# Reviewing a helical minibinder against a Pontibacter anti-sigma factor antagonist

The starting design is a 72-residue, three-helix minibinder, modelled against an anti-sigma factor antagonist from Pontibacter. Every structure and binding outcome described here is computed, not measured.

Target sequence: MKKKTEEYSAQDFLVKVEQLDKVAVIRLAGELDANTAVAADDALSKAVMAAFEYLLIDCQDLRYISSAGVGVLLSSLHACTEKKIQIIFCGLQPKIKNVFAILGLENIITQTATREEALQYAASSAKPPLK

Starting binder: MSERERIEREERFIERQERAITRVLLRILRERNPGGRLSEEELRAEAREMAERFRSMSFDEIREFLEEFRGQ

Predicted structure:
């Protein structure tokens, strides 16, 4: 398995981008708020442009998100929808998972408890282009 | 980067976010609009209004807005 790794850093916030076969993996760490939103959006936009079939957002180290930060994630969701890329969130901490529930996003996004489960989901759900 | 370029970049970021948030909110509101009580134009207006304020809203405020469409 061949990895490609890129890393973006904004003050008190880290975005790390990896490519694992057909899955672009984004790891978010720290606090995603109005101060980090532009940098996060830049990194996520690039990851969406590079993704093939899946974009995995690993949130296990994401400790805080504001409504501005949620806006960035919704922008990524919309962009993935337009490009027919499936976005998968993993490792959401309970407070952030509750934010998604408040917004009614459970039925729109795919969530898994761990990164490994998300990768297994992507591997088992991958379909060759038939049409 | 000049101040003018920084302002223009931030404006483009905000506009892009508002469009994306509007689209996602519209999907959510359509699912909560049982029986089609609101027109598509009314749903778009609600989604746009919320999207313009979204980044400054608390999650309690967002919940209250979305609950106006619940209960059907």
């Amino acid at each position: 398995m061949k990895k490609k790794t890129e890393e973006y850093s904004a003050q008190d916030f880290l975005v790390k981008v990896e490519q694992l076969d057909k899955v672009a993996v984004i790891r978010l760490a720290g606090e995603l708020d109005a101060n980090t939103a532009v940098a996060a959006d830049d990194a996520l936009s690039k990851a969406v442009m590079a993704a093939f079939e899946y974009l995995l957002i690993d949130c296990q180290d994401l400790r805080y998100i504001s409504s501005a930060g949620v806006g960035v994630l919704l922008s990524s969701l919309h962009a993935c929808t337009e490009k027919k890329i499936q976005i998968i969130f993993c490792g959401l901490q309970p407070k952030i998972k509750n934010v998604f529930a408040i917004l009614g996003l459970e039925n729109i996004i795919t969530q898994t408890a761990t990164r490994e489960e998300a990768l297994q989901y992507a591997a088992s759900s991958a379909k060759p282009p038939l049409k | 980067m000049s101040e003018r370029e920084r302002i223009e970049r931030e404006e483009r970021f905000i506009e892009r976010q508002e469009r994306a948030i509007t689209r996602v909110l519209l999907r959510i509101l359509r699912e909560r609009n049982p029986g089609g009580r609101l027109s598509e134009e009314e749903l778009r207006a609600e989604a746009r209004e919320m999207a313009e304020r979204f980044r400054s809203m608390s999650f309690d405020e967002i919940r209250e807005f979305l609950e106006e469409f619940r209960g059907q």

The binder's first helix runs along the target, with Arg9 and Arg16 forming salt bridges to target Asp42 and Asp41, and Phe13 resting between target Val38 and Val72. The end of its second helix and the following loop hydrogen-bond to target Ser67. Its third helix covers a hydrophobic patch around target Val99, Ile102 and Leu103.

Each candidate is built from, and compared with, the best design so far, called the baseline. Mutations always refer to the binder, and they carry forward only when a candidate becomes the baseline.

## Q17E, F59S, I62M and E67R

In the first helix, Gln17 lies against target Gly71. In the third, Phe59 touches target Ser66, Ser67, Val70 and Val99, Ile62 touches target Leu103, and Glu67 has no steady partner. Together, the mutations are predicted to weaken binding greatly, and no reliable pose emerges. Trading a packed aromatic ring for serine is a plausible cause, though it is not tested alone.

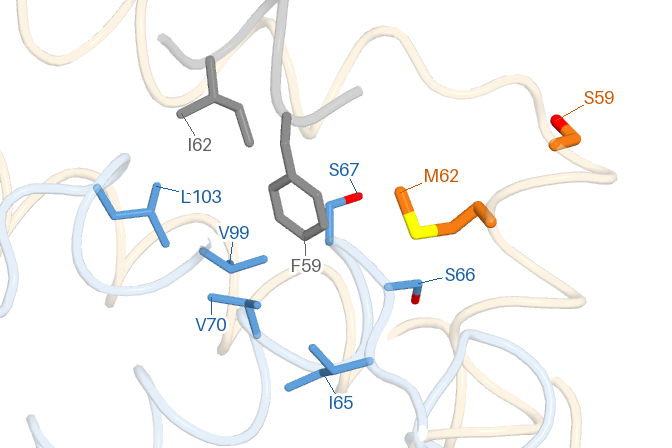
F59S and I62M, laid onto the earlier pose near target Ser67, Val70, Val99 and Leu103, with old side chains gray, new ones orange and target residues blue. In every panel, a dashed line is a polar contact in that particular model; the description keeps to bonds found in a majority of the models.

## R55Q

Arg55, ending the second helix, touches target Ala68 and makes a backbone hydrogen bond to target Ser67. Glutamine is strongly disfavored by the calculation, which finds no convincing placement. It has the same backbone, so the hydrogen bond does not explain the loss.

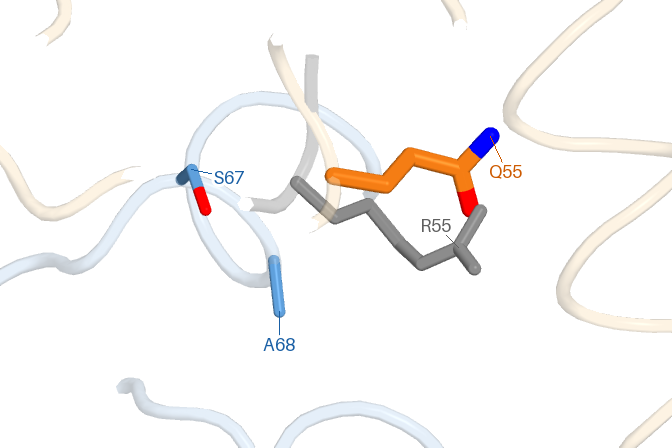
R55Q beside target Ser67 and Ala68.

## Q17S

Gln17 faces target Gly71 from the middle of the first helix. Serine is expected to enhance affinity greatly, and this candidate becomes the baseline. Ser17 keeps that contact, both it and Arg16 gain backbone hydrogen bonds to target Ser75, and binder Glu10 reaches target Val38. A small side chain opposite glycine probably lets the helices sit closer.

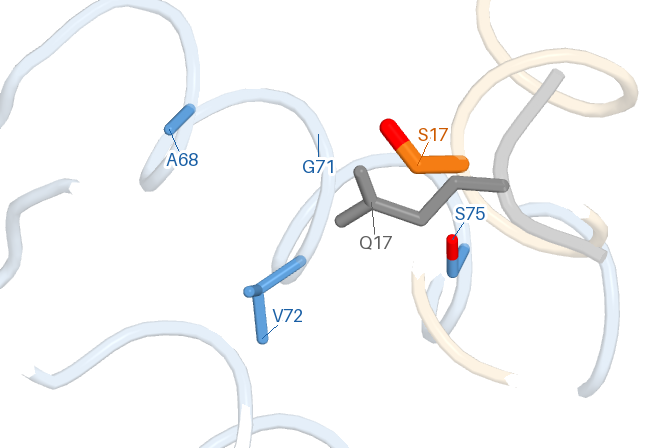
Q17S with target Ala68, Gly71, Val72 and Ser75.

## E67R

Glu67, in the third helix, makes no lasting contact with the target. Reversing its charge is expected to reduce affinity. Arginine finds no partner either, so any cause is probably indirect, perhaps altered charge balance within the binder.

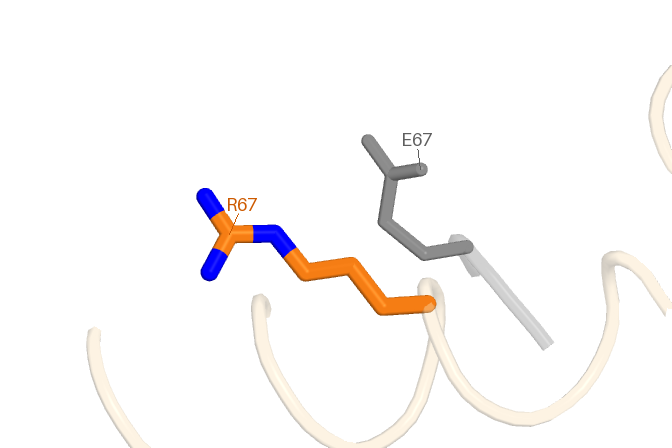
E67R, with no target residue near enough to draw.

## F59Y

Phe59 sits against target Ser66, Ser67, Val70 and Val99. Adding a hydroxyl is predicted to destabilize the complex substantially. Tyr59 keeps target Val99 but otherwise shifts to target Tyr64 and Lys95, hydrogen-bonding with both, while binder Phe54 loses target Leu103. In this baseline, the new bonds may not repay the packing left behind.

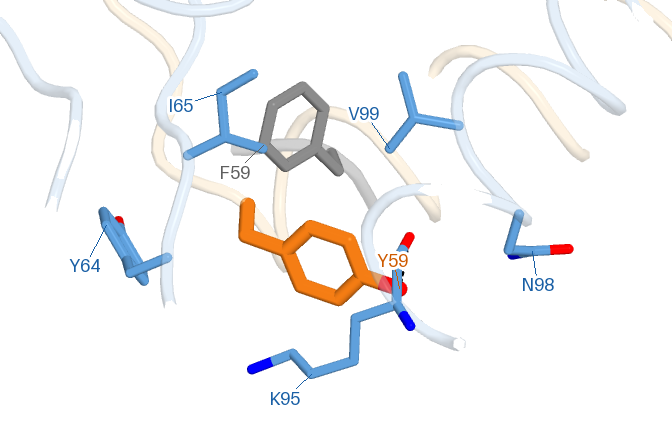
F59Y near target Tyr64, Lys95 and Val99, with the old binder laid onto the new pose.

## R16K, R23T and R27Y

Along the first helix, Arg16 bonds to target Asp41 and Ser75, Arg23 to target His78, and Arg27 leans on target Ile108. Replacing all three is predicted to be very damaging, leaving no dependable pose. Disturbing several contacts along one helix may be too much, but the individual costs are unknown.

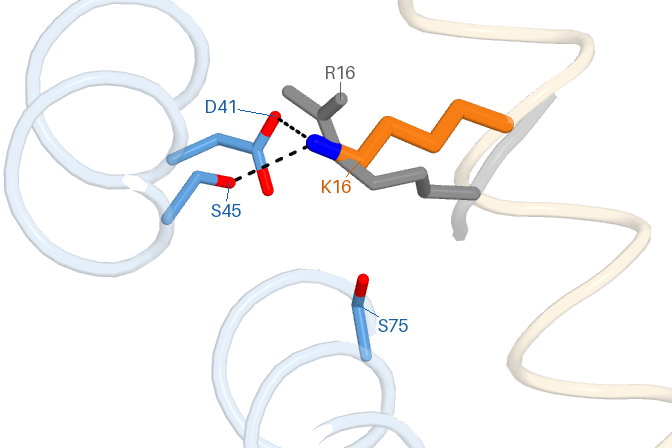
R16K with target Asp41, Ser45 and Ser75.

## E11R, L38R, S56G and F69V

Loop residue Ser56 grazes target Ser67, while Glu11, Leu38 and Phe69 have no regular target contact. The calculation disfavors this combination. Gly56 gains a backbone hydrogen bond to target Ser67, but binder residues 16 and 17 lose theirs to target Ser75, suggesting that the first helix sits less well.

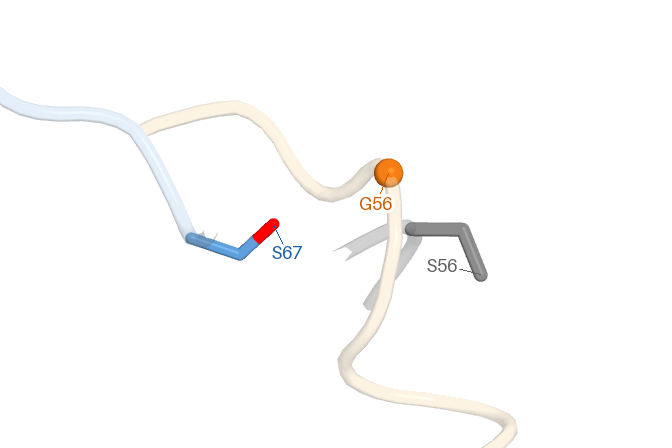
S56G beside target Ser67.

## I7G, R23F, E41A and I62M

Arg23 hydrogen-bonds to target His78, and Ile62 now only brushes target Ser67, Ile102 and Leu103. Ile7 and Glu41 are not steadily engaged. This set is predicted to strengthen binding and becomes the baseline.

Phe23 gives up the histidine contact. Met62 reaches target Ser66, Ser67, Val70 and Val99, while binder Phe59 moves toward target Tyr64 and binder Met57 adds a backbone-to-backbone bond with target Ser67. Flexible methionine plausibly fills this patch better than branched isoleucine, although its contribution is not isolated.

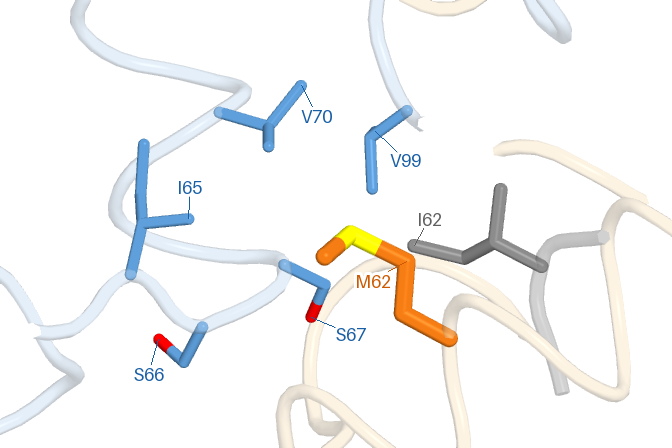
I62M near target Ser66, Ser67, Val70 and Val99, with the old binder laid onto the new pose.

## L25P

Leu25, within the first helix, makes only glancing contact with target Leu103. Proline is predicted to weaken binding severely, and the model settles on no clear pose. Lacking a backbone NH, proline probably distorts the helix here.

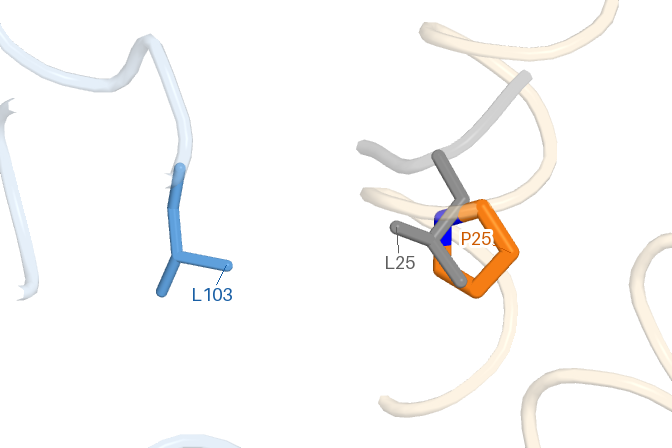
L25P near target Leu103.

## R63Y, L66I and R70H

In the third helix, Leu66 rests on target Leu103 and Arg70 on target Ile102, while Arg63 is free. The three mutations are predicted to destabilize the complex. All three new residues touch target Ile102, but binder Met57 loses its backbone-to-backbone bond with target Ser67, and binder Phe59 leaves target Tyr64. The added packing may pull the binder off those anchors.

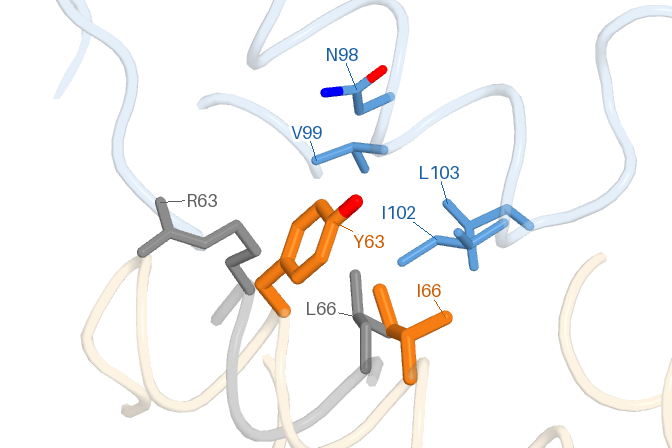
L66I and R63Y with target Asn98, Val99, Ile102 and Leu103.

## L25F, F54M and F59Y

Leu25 skims target Leu103, and Phe54 covers target Ser67 and Val70. Phe59 by now contacts target Tyr64, Ile65, Lys95 and Val99. The combination is predicted to be advantageous and becomes the baseline.

Met54 preserves the old contacts, and Phe25 has no steady ones. Tyr59 retains its neighbors and adds a hydrogen bond to the backbone of target Lys95. Unlike in the earlier F59Y candidate, the ring is already in place and binder Met62 covers its former patch, which may make tyrosine affordable. The other two mutations could also be responsible.

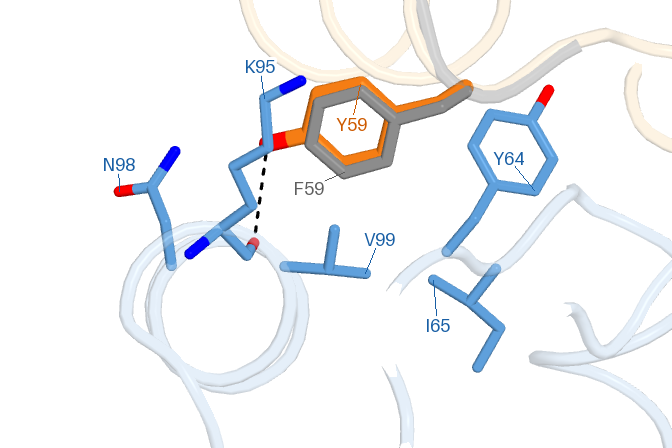
F59Y with target Tyr64, Ile65, Lys95 and Val99.

## F23P, M62L and E67L

Met62 fills the patch beside target Val70 and Val99. Phe23 lightly touches target His78, as Glu67 does target Asn98 and Ile102. These mutations are predicted to be tolerated, without gain, so the baseline stays. Leu62 keeps most of methionine's packing, and Leu67 meets target Ile102. The contacts do not explain why the helix accepts Pro23.

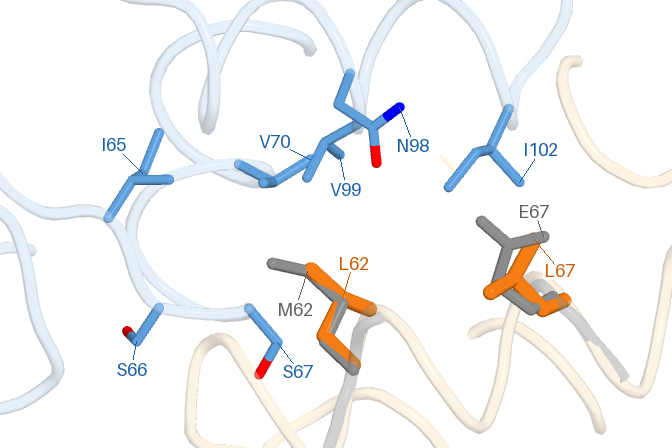
M62L and E67L with target Ser67, Val70, Val99 and Ile102.

## R55E

Arg55 now contributes only its backbone hydrogen bond to target Ser67. Glutamate is expected to leave affinity essentially unchanged and is not adopted. It loses that bond, but binder Ser56 gains one, perhaps compensating. Arginine is apparently dispensable in this baseline, despite the earlier R55Q result.

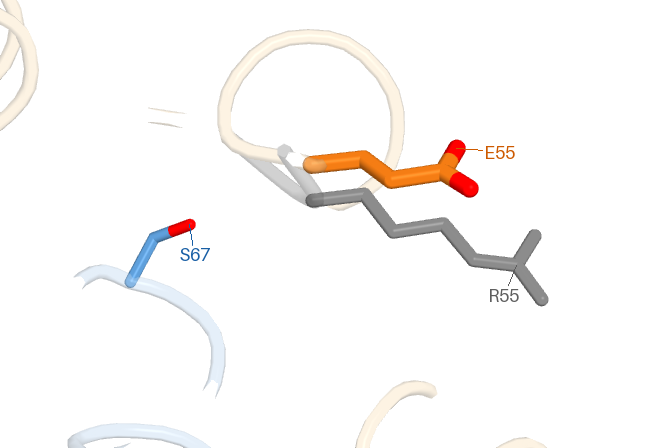
R55E beside target Ser67.

## F13V, F23W, S56N and R70F

Phe13 spans target Ala37, Val38, Asp41, Ala68 and Val72, and Arg70 bonds to the backbone of target Ile102. Phe23 and Ser56 sit at the fringes of target His78 and Ser67. The calculation is about neutral on this set, and the baseline stands. Val13 keeps only target Val38 and Asp41, and Phe70 loses the bond. Trp23 packing against target Leu77 and His78, and Asn56 bonding to target Ser67, may offset those losses.

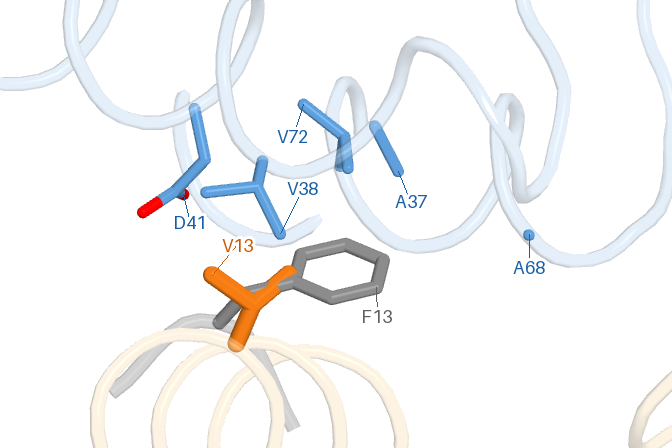
F13V with target Ala37, Val38, Asp41, Ala68 and Val72.

## R9Q, E10R, I21F and M62Q

Arg9 pairs with target Asp42, Glu10 touches target Val38, Ile21 faces target Gly71, and Met62 covers target Val70 and Val99. A large drop in affinity is expected for this candidate. Gln9 reduces the salt bridge to a hydrogen bond, and polar Gln62 keeps only target Ser67. Phe21 adds contacts, but binder Ser17 leaves target Gly71 and binder Met54 leaves target Ser67, suggesting that the ring wedges the surfaces apart.

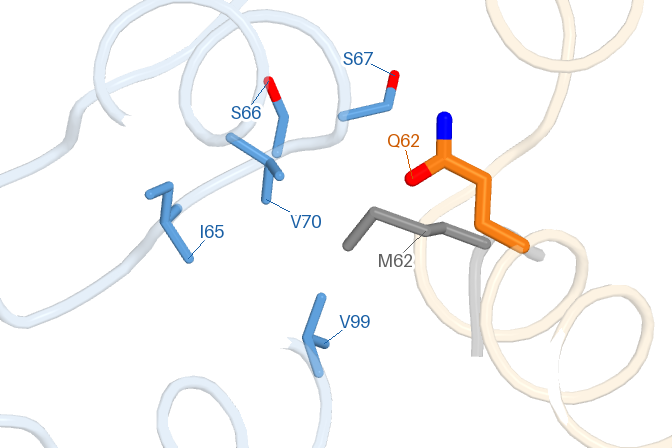
M62Q with target Ser66, Ser67, Val70 and Val99.

## A20S, M62N and E67R

Ala20 lies on target Leu74, Met62 on the patch around target Val70, and Glu67 just reaches target Asn98 and Ile102. This trio is predicted to be highly damaging, with no trustworthy pose. Two hydrophobic contact residues turn polar, a likely cost, and E67R has already been disfavored alone.

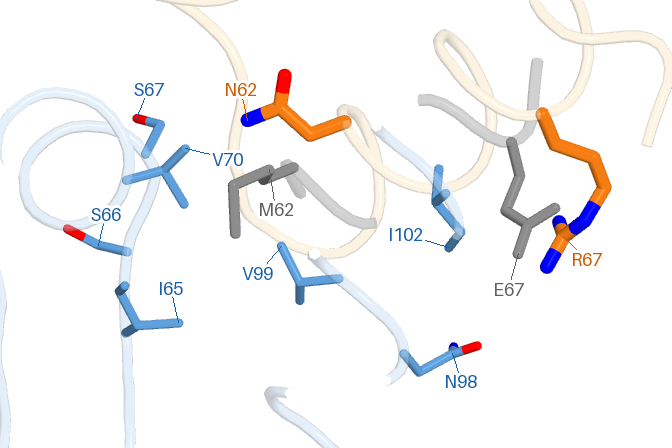
M62N and E67R with target Ser67, Val70, Asn98, Val99 and Ile102.

## The resulting design

The best design carries I7G, Q17S, R23F, L25F, E41A, F54M, F59Y and I62M. It is predicted to bind far more strongly than the start, with a confidently modelled interface.

Final binder: MSERERGEREERFIERSERAITFVFLRILRERNPGGRLSEAELRAEAREMAERMRSMSYDEMREFLEEFRGQ

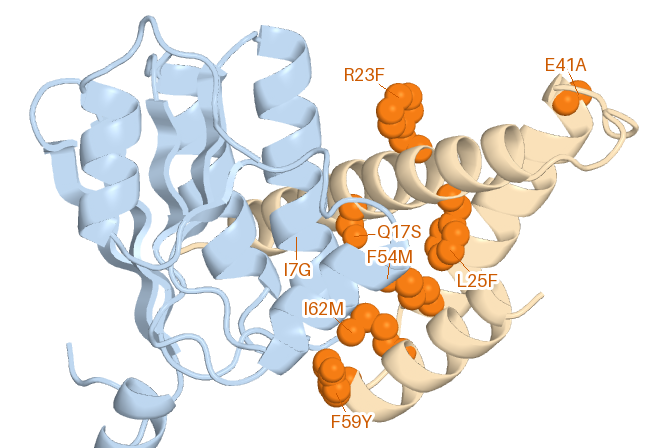
The whole final complex, with the target pale blue, the binder pale orange and side chains that differ from the start as orange spheres.

## What this target wants

The predictions favor a binder helix seated close to target Gly71 and Ser75, with small serine at binder position 17 as the clearest single gain. The best design flanks it with Ala20, Ile21 and Val24, and pairs Arg9 and Arg16 with target Asp42 and Asp41. Binder Phe13 packs broadly, though valine is tolerated in combination.

Across target Val70, Val99 and Leu103, the predictions favor hydrophobic cover from binder positions 54, 62 and 66, with methionine or leucine at 62. The binder backbone around 54 to 57 should hydrogen-bond to target Ser67. Binder position 59 suits an aromatic ring, with tyrosine favored only alongside Met62, Met54 and Phe25.

The calculations argue against binder Pro25 and Arg67, and against Gln55 in the starting design. Small polar residues at 59, polar ones at 62 and a bulky ring at 21 are also suspect, though only tested in combinations. Extra contacts tend not to be favored when they displace the bonds to target Ser67 or Ser75.